Interviewer: The target is an octanoyltransferase from Clostridiales Family XVII Incertae Sedis: MPTAWTVDLGSMAYQPAWDLQRRVGQKVLDGEWPDVVLTVEHPPVYTVGRAAHGTLTNLLWDEDHLQAEGIEVFQVDRGGDITYHGPGQLVGYPILNLNRYGRDLHLYLRRLEDALIRALLVFGIEAGRMPPHTGVWVGNEKIAAIGVKASRWVTQHGFALNVDPNLAHFSGIIPCGIQDKGVTSMRRLLDRPVTLAEVRPVVLEKLAEVFSLTLTTKTLSELEMSAAG

The starting minibinder is: MELKEIVKKLLKEVLKDPESPGRTKKAEDKLKEKFPDSDPYVMIDFDGYYYFRIKYKGEYYEIEYNPYTEDLILSKAPEKQ

Predicted complex (target, then binder):
Amino acid sequence: MPTAWTVDLGSMAYQPAWDLQRRVGQKVLDGEWPDVVLTVEHPPVYTVGRAAHGTLTNLLWDEDHLQAEGIEVFQVDRGGDITYHGPGQLVGYPILNLNRYGRDLHLYLRRLEDALIRALLVFGIEAGRMPPHTGVWVGNEKIAAIGVKASRWVTQHGFALNVDPNLAHFSGIIPCGIQDKGVTSMRRLLDRPVTLAEVRPVVLEKLAEVFSLTLTTKTLSELEMSAAG
Amino acid sequence: MELKEIVKKLLKEVLKDPESPGRTKKAEDKLKEKFPDSDPYVMIDFDGYYYFRIKYKGEYYEIEYNPYTEDLILSKAPEKQ
Repeated sequence: MPTAWTVDLGSMAYQPAWDLQRRVGQKVLDGEWPDVVLTVEHPPVYTVGRAAHGTLTNLLWDEDHLQAEGIEVFQVDRGGDITYHGPGQLVGYPILNLNRYGRDLHLYLRRLEDALIRALLVFGIEAGRMPPHTGVWVGNEKIAAIGVKASRWVTQHGFALNVDPNLAHFSGIIPCGIQDKGVTSMRRLLDRPVTLAEVRPVVLEKLAEVFSLTLTTKTLSELEMSAAG
Repeated sequence: MELKEIVKKLLKEVLKDPESPGRTKKAEDKLKEKFPDSDPYVMIDFDGYYYFRIKYKGEYYEIEYNPYTEDLILSKAPEKQ
């Protein structure tokens, strides 16, 4: 099975993590590095993608409210409109060269969903899909958001799994096309506390299974020191 | 305006079967064939919209297409994408 590196970025602001994705993507594209899976927890942030076309129509809270909650707003090159990241949400950025997996971004997205569905089942949560929407759902409530991009068949962005985020922060936004649907979390669905430290290794295990990968842990420092290999 | 109709016809045919294997590769291949100077990417967003980039008459355009509704938005893309 081919090797992929996993890197736990811990808590990291959105912009540095986005910059890192691009640098990692170049190394993966050039063949200097194997596939890399980044995991991260962001401080509270709303990211506004391409579907907003430069507007903030679906951002409901004003600047004073955002400041009171400590939420930053970023315009990003991701597809879709607005979404939320914050403490308690496990964000994964798999940087994969899809030439090794058949150059099929749709299949890649379905495999990410499958990995998360399998991981949630380990915790006793029965989750599924809700076409045409992406992501992972429990009933009419989204538990993981998935938006993906491939440039020259190397992936960017990925998934955000609601482990124990402040769900009230989702009240500051209305994503287009899901006004009659909600969000949930593992914490809300379980009778016990649940942490990123508990969930992350299970998610990584299921990603490895779905993509037939051997995972090797690297620190960010080790990643930057590595030659291709 | 004719560009939007050309792209919609092409994507409607390629993406009409949601279960077809390799459909994003096929869509990218068809767009590169029609617009050979392109530096394409593909995205899929929260609502199942597919995003593609093409170059046409020296300008980059972003295509947003939903294969379920056949809704298509064509806009000028930032060069640094």

Where do they meet?

Designer: The binder's first strand pairs with the backbone of target Val148 and Ala150. Its second helix lies against target Asp104, Leu105, His106 and Trp153, while its sheet reaches target Arg50, Gly79 and Gly80. All structures and outcomes here are computed, not measured.

Interviewer: How would you describe the impact of Arg23Pro/Glu28Leu/Asp71Glu on binding?

Designer: Positive, in the prediction, making this the running best. Binder Pro23 rests against target His106, where arginine formed a hydrogen bond. Leu28 keeps contact with target Trp153 without glutamate's hydrogen bond, and binder position 71 stays off the interface. Proline may steady the start of the helix, but this variant cannot separate the substitutions.

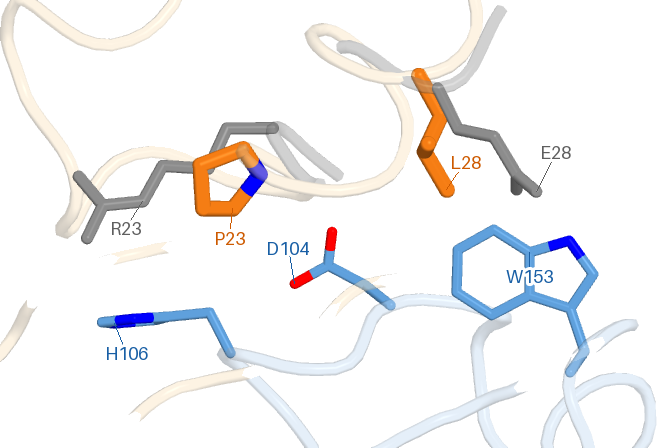
Arg23Pro and Glu28Leu beside target Asp104, His106 and Trp153, with old side chains gray, new ones orange and target residues blue. These views use one predicted model apiece and draw its polar contacts as dashes; the discussion ignores those that don't recur across predictions.

Interviewer: Is binding better after Asp45Arg, or not?

Designer: It's predicted to be far worse. Binder Asp45 fits against target Gly79 and Gly80, hydrogen bonding to the latter's backbone. Arginine keeps only the Gly79 contact, and binder Tyr51 loses its hold on that loop too. A long, positive side chain probably fits poorly here.

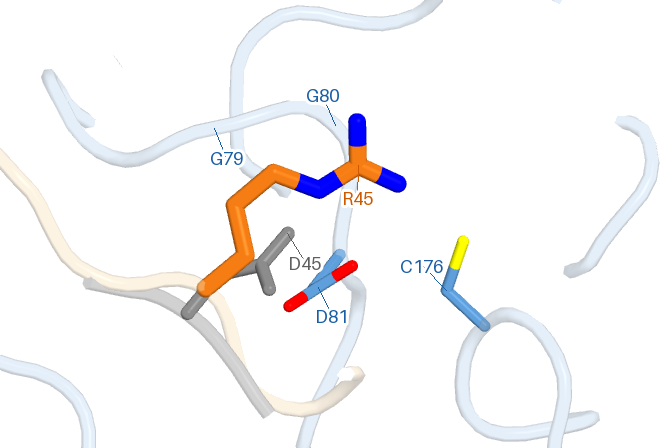
Asp45Arg with target Gly79, Gly80, Asp81 and Cys176.

Interviewer: Describe the change in predicted affinity resulting from Gly22Ala.

Designer: Predicted affinity rises, and Ala22 joins the running best. Glycine only grazes target Asp104, whereas alanine settles against it. The methyl group may fill a small gap while restraining the binder's loop.

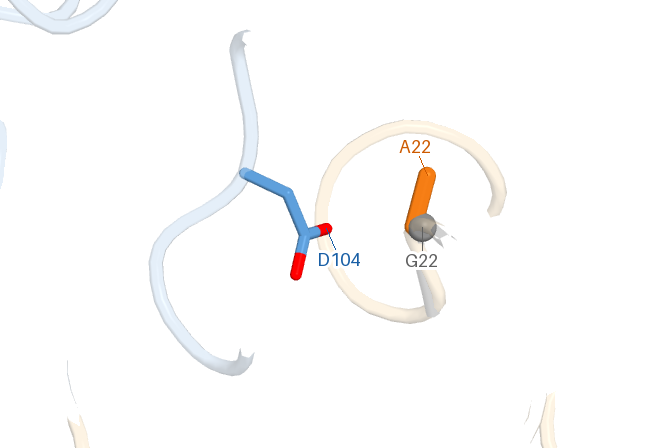
Gly22Ala beside target Asp104.

Interviewer: Is the Pro23Arg variant worth pursuing for binding?

Designer: No, it's expected to bind far worse. Arginine still touches target His106 and adds a backbone hydrogen bond to target Asp104. However, binder Glu19 loses its hydrogen bond to that histidine, and binder Ala22 leaves the aspartate. This suggests that proline's rigid ring organizes its neighbors.

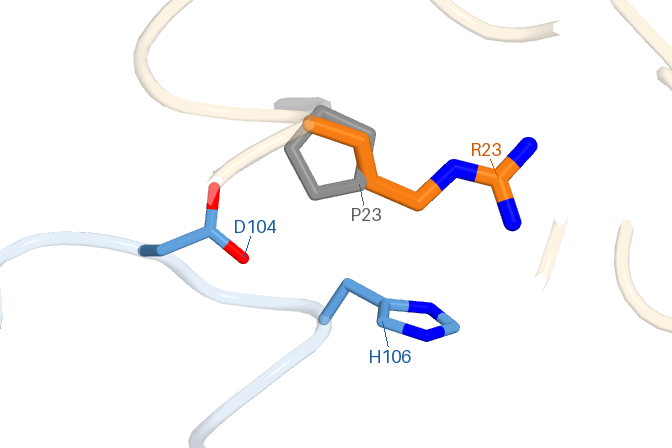
Pro23Arg with target Asp104 and His106.

Interviewer: Does the Ala22Gly/Leu28Glu/Phe46Gly variant still hold onto the target as well as before?

Designer: No, its modelled hold is much weaker. Gly22 gives up the snug contact with target Asp104, while Glu28 still lies against target Trp153. Gly46 retains the backbone bond to target Thr134 but lacks the ring that touched target Arg78, Thr83, Ala145, Ile146 and Cys176. Binder Asp47 also loses its bond to target His133. No single substitution can be blamed.

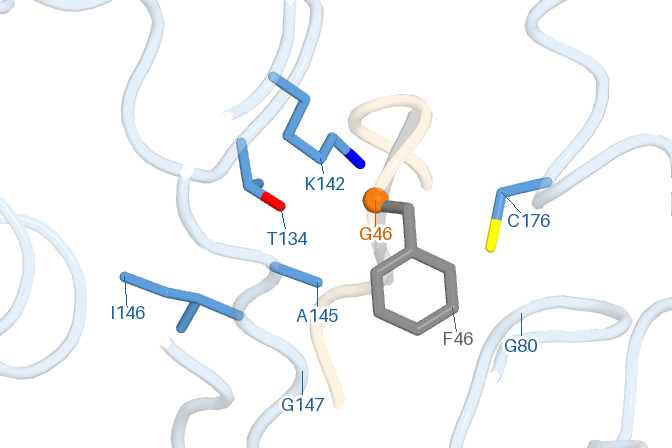
Phe46Gly among target residues including Thr134, Ala145, Ile146 and Cys176.

Interviewer: How does Pro23Met/Tyr50Ala/Gln81Met change affinity for the target?

Designer: The prediction lowers it sharply. Binder Met81 gains contact with target Arg50, Asp77 and Lys149, but binder Ala50 cannot make tyrosine's hydrogen bond to target His106. Met23 still touches that histidine, yet binder Glu19 and Ala22 lose the same contacts as with Pro23Arg. Losing either proline or tyrosine could contribute.

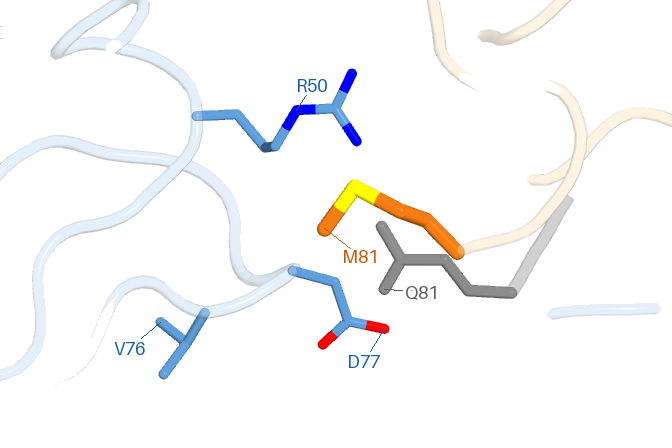
Gln81Met near target Arg50, Val76 and Asp77.

Interviewer: How would you describe the impact of Glu19Asp/Asp45Glu/Glu62Asp?

Designer: Negative for predicted binding. Every charge is preserved, yet the binder shifts. The shorter Asp19 loses target His106 and Arg110, and Glu45 leaves the target's glycine loop to engage them instead. Asp62 keeps the salt bridge to target Arg50, while binder Ala22 and Thr24 lose contacts with target Asp104. Side-chain length seems to matter alongside charge.

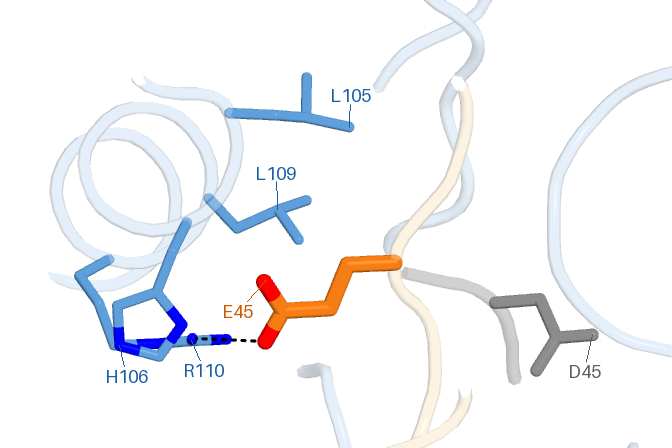
Asp45Glu with target Leu105, His106, Leu109 and Arg110, the old binder overlaid on the new pose.

Interviewer: Is binding better after Ile44Glu/Glu64Gln/Ala77Ile, or not?

Designer: It's computed to be far worse, with no reliable placement of the binder. In the running best, Ile44 nestles against target Leu105, His106 and Leu109, Glu64 hydrogen bonds to target His53, and Ala77 only brushes target Arg50. Burying a charge beside those leucines is a plausible cause, though unproven.

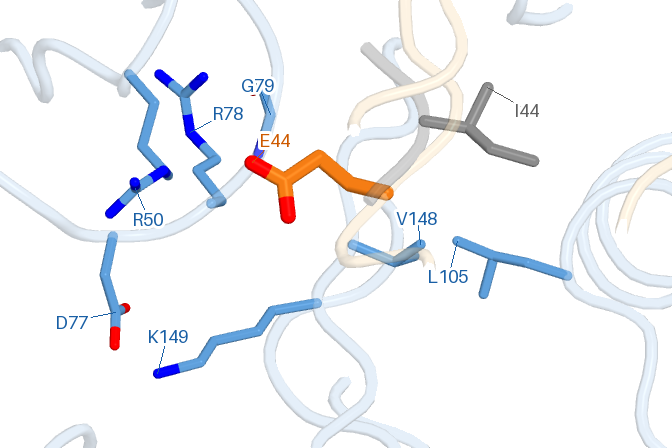
Ile44Glu with target residues including Leu105, Val148 and Lys149.

Interviewer: Describe the change in predicted affinity from Ala22Ile/Met43Arg/Asp47Pro.

Designer: Predicted affinity falls steeply, and the new arrangement is too uncertain to interpret. Binder Met43 normally lies among target Arg50, Arg78, Gly79 and Lys149, where arginine could be repelled. Ile22 might crowd target Asp104, and Pro47 cannot reproduce aspartate's hydrogen bond to target His133.

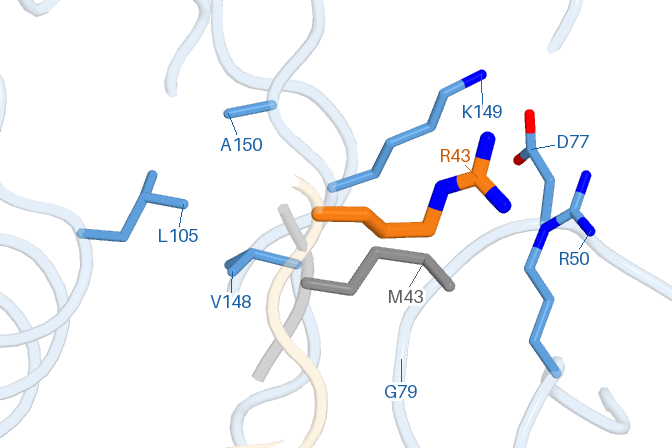
Met43Arg with target residues including Arg50, Gly79 and Lys149.

Interviewer: Is the Leu28Glu/Phe46Gly/Asp47Asn variant worth pursuing?

Designer: Yes, it's predicted to bind better and becomes the running best. Glu28 regains its hydrogen bond to target Trp153. Gly46 sheds the ring's contacts but keeps the backbone bond to target Thr134. Asn47 still bonds to target His133, and now also bonds to the backbone of target Cys176 and touches target Ile178.

The earlier variant containing Leu28Glu/Phe46Gly differs only in having Gly22 and Asp47. So the phenylalanine is dispensable in this setting, with Ala22, Asn47 or both making the difference.

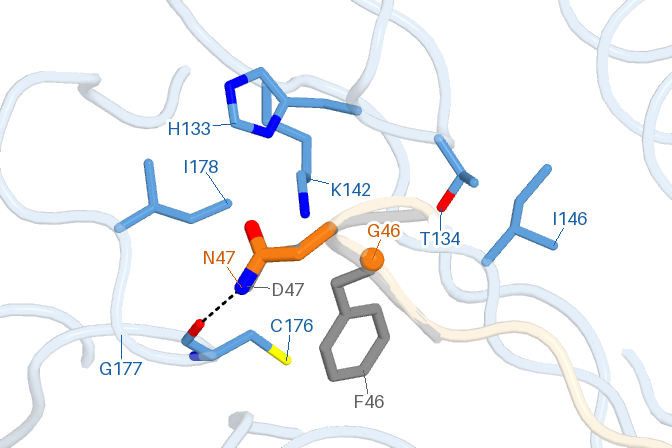
Phe46Gly and Asp47Asn near target His133, Thr134, Cys176 and Ile178.

Interviewer: With Pro23Arg on this background, does the binder hold on as well as before?

Designer: No, it's expected to hold far less well. Proline rests against target Asp104 and His106, whereas arginine offers just a backbone hydrogen bond to the aspartate. Binder Glu19 again loses its bond to the histidine, supporting a shaping role for proline.

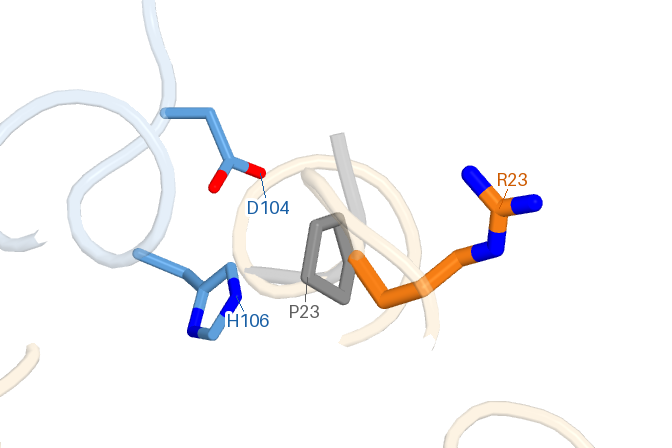
Pro23Arg beside target Asp104 and His106.

Interviewer: How does Tyr68Lys change affinity?

Designer: It lowers computed affinity greatly. Both side chains touch target Pro132, although an aromatic face probably suits that ring better than a flexible, charged chain. Binder Asn47 also loses target Ile178, and binder Gln81 its bond to target Ser151. These modest changes don't fully explain so large a drop.

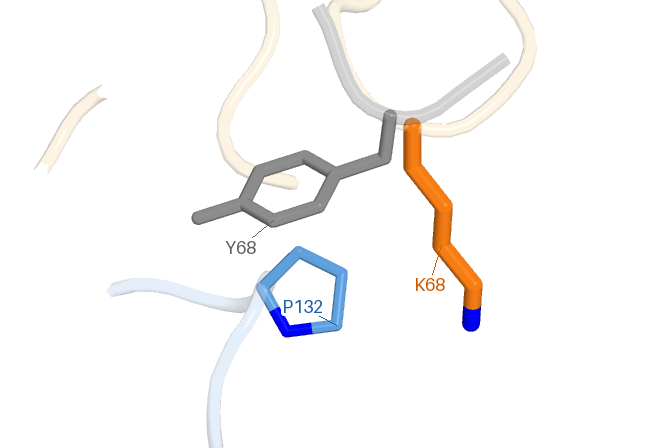
Tyr68Lys beside target Pro132.

Interviewer: How would you describe the impact of Ile44Leu/Glu64Gln/Pro78Leu on binding?

Designer: Strongly negative, as modelled. Leu44 keeps isoleucine's partners, but Gln64 loses the hydrogen bond to target His53, and Leu78 loses proline's contact with target Arg50. Those losses may be responsible, though leucine's different branching could also matter.

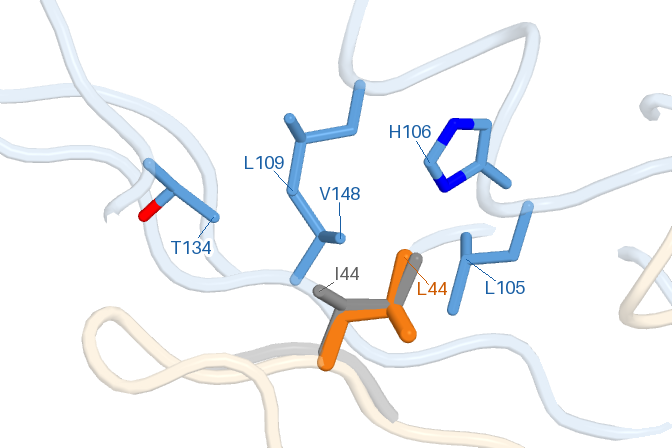
Ile44Leu among target Leu105, His106, Leu109, Thr134 and Val148.

Interviewer: Is binding better after Glu19Ala/Tyr41Gly/Pro78Val, or not?

Designer: It's predicted to be much worse, and no trustworthy complex emerges. The variant removes the carboxylate that engages target His106 and Arg110, and the proline touching target Arg50. It also removes the tyrosine that bonds to target Arg50 and lies across target Lys149 and Ser151. Any of these losses could matter.

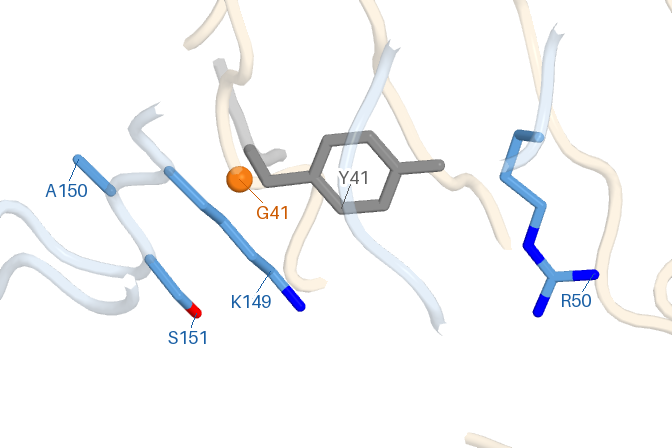
Tyr41Gly with target Arg50, Lys149, Ala150 and Ser151.

Interviewer: Describe the change in predicted affinity from Ala22Val/Lys25Ala/Pro40Glu.

Designer: Predicted affinity falls. Val22 still touches target Asp104, and Ala25 still touches target Arg103. Glu40 adds hydrogen bonds with target Arg152 and Trp153, where proline made little contact. However, binder Glu19 and Glu28 lose their hydrogen bonds, and binder Asp39 loses its salt bridge to target Arg152. The gains apparently fail to repay the losses.

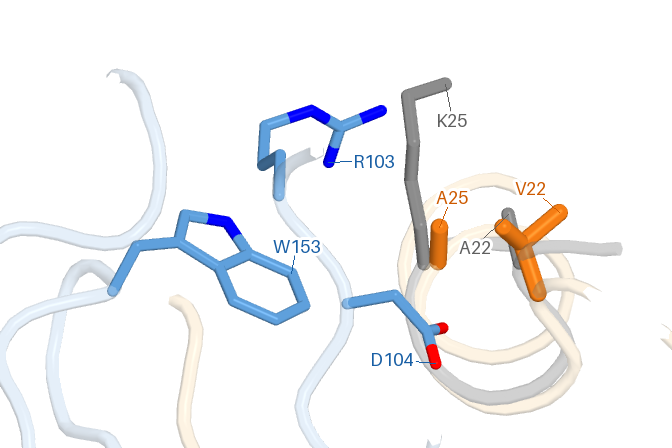
Lys25Ala and Ala22Val near target Arg103, Asp104 and Trp153.

Interviewer: Is the Pro40Val variant worth pursuing?

Designer: No, it's expected to bind worse. Proline only skims target Ser151 and Arg152, and valine makes no lasting contact. Yet the Asp39 salt bridge disappears again, and binder Tyr41 slips off target Ser151. With both replacements losing that bridge, proline probably helps position its neighbors.

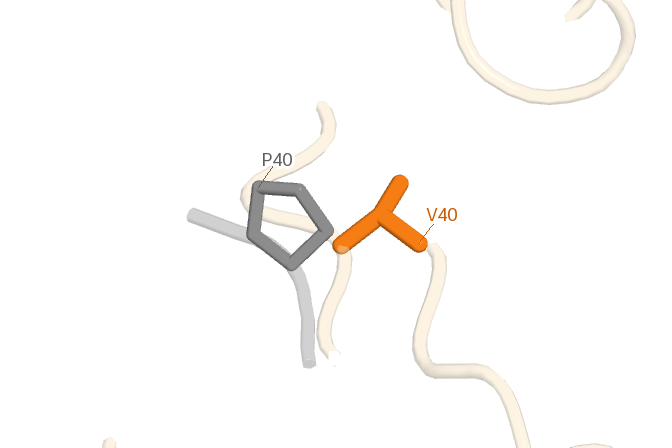
Pro40Val, with no target residue close enough to be drawn.

Interviewer: Which design comes out best overall?

Designer: The one carrying Gly22Ala/Arg23Pro/Phe46Gly/Asp47Asn/Asp71Glu, with position 28 back at glutamate. It has a confidently modelled interface and far better predicted binding than the start. Its sequence is: MELKEIVKKLLKEVLKDPESPAPTKKAEDKLKEKFPDSDPYVMIDGNGYYYFRIKYKGEYYEIEYNPYTEELILSKAPEKQ

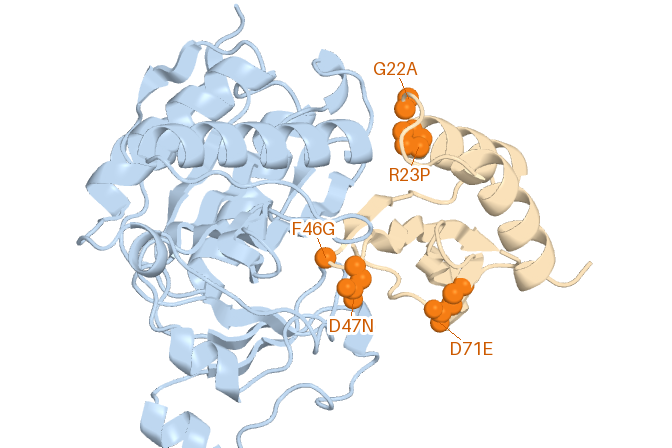
The final complex, with the target pale blue, the binder pale orange and side chains that differ from the start as orange spheres.

Interviewer: What does this target want from a binder?

Designer: The predictions favor a strand whose Val42 and Ile44 pair with the target's backbone and present hydrophobic side chains to target Leu105. Alongside them, aromatic Tyr41 and uncharged Met43 meet the target's basic residues, and short, acidic Asp45 fits its glycine loop.

Near target Asp104 and His106, they favor small Ala22 and rigid Pro23, with Glu19 long enough to reach target Arg110. Elsewhere they favor binder Pro40, Tyr68 against target Pro132, and the combination of Glu28, Gly46 and Asn47.

They argue against arginine at binder positions 23 and 45, lysine at 68 and valine at 40. Charges at 43 or 44 and altered lengths of the acidic side chains also look unfavorable, though that evidence comes only from combined substitutions.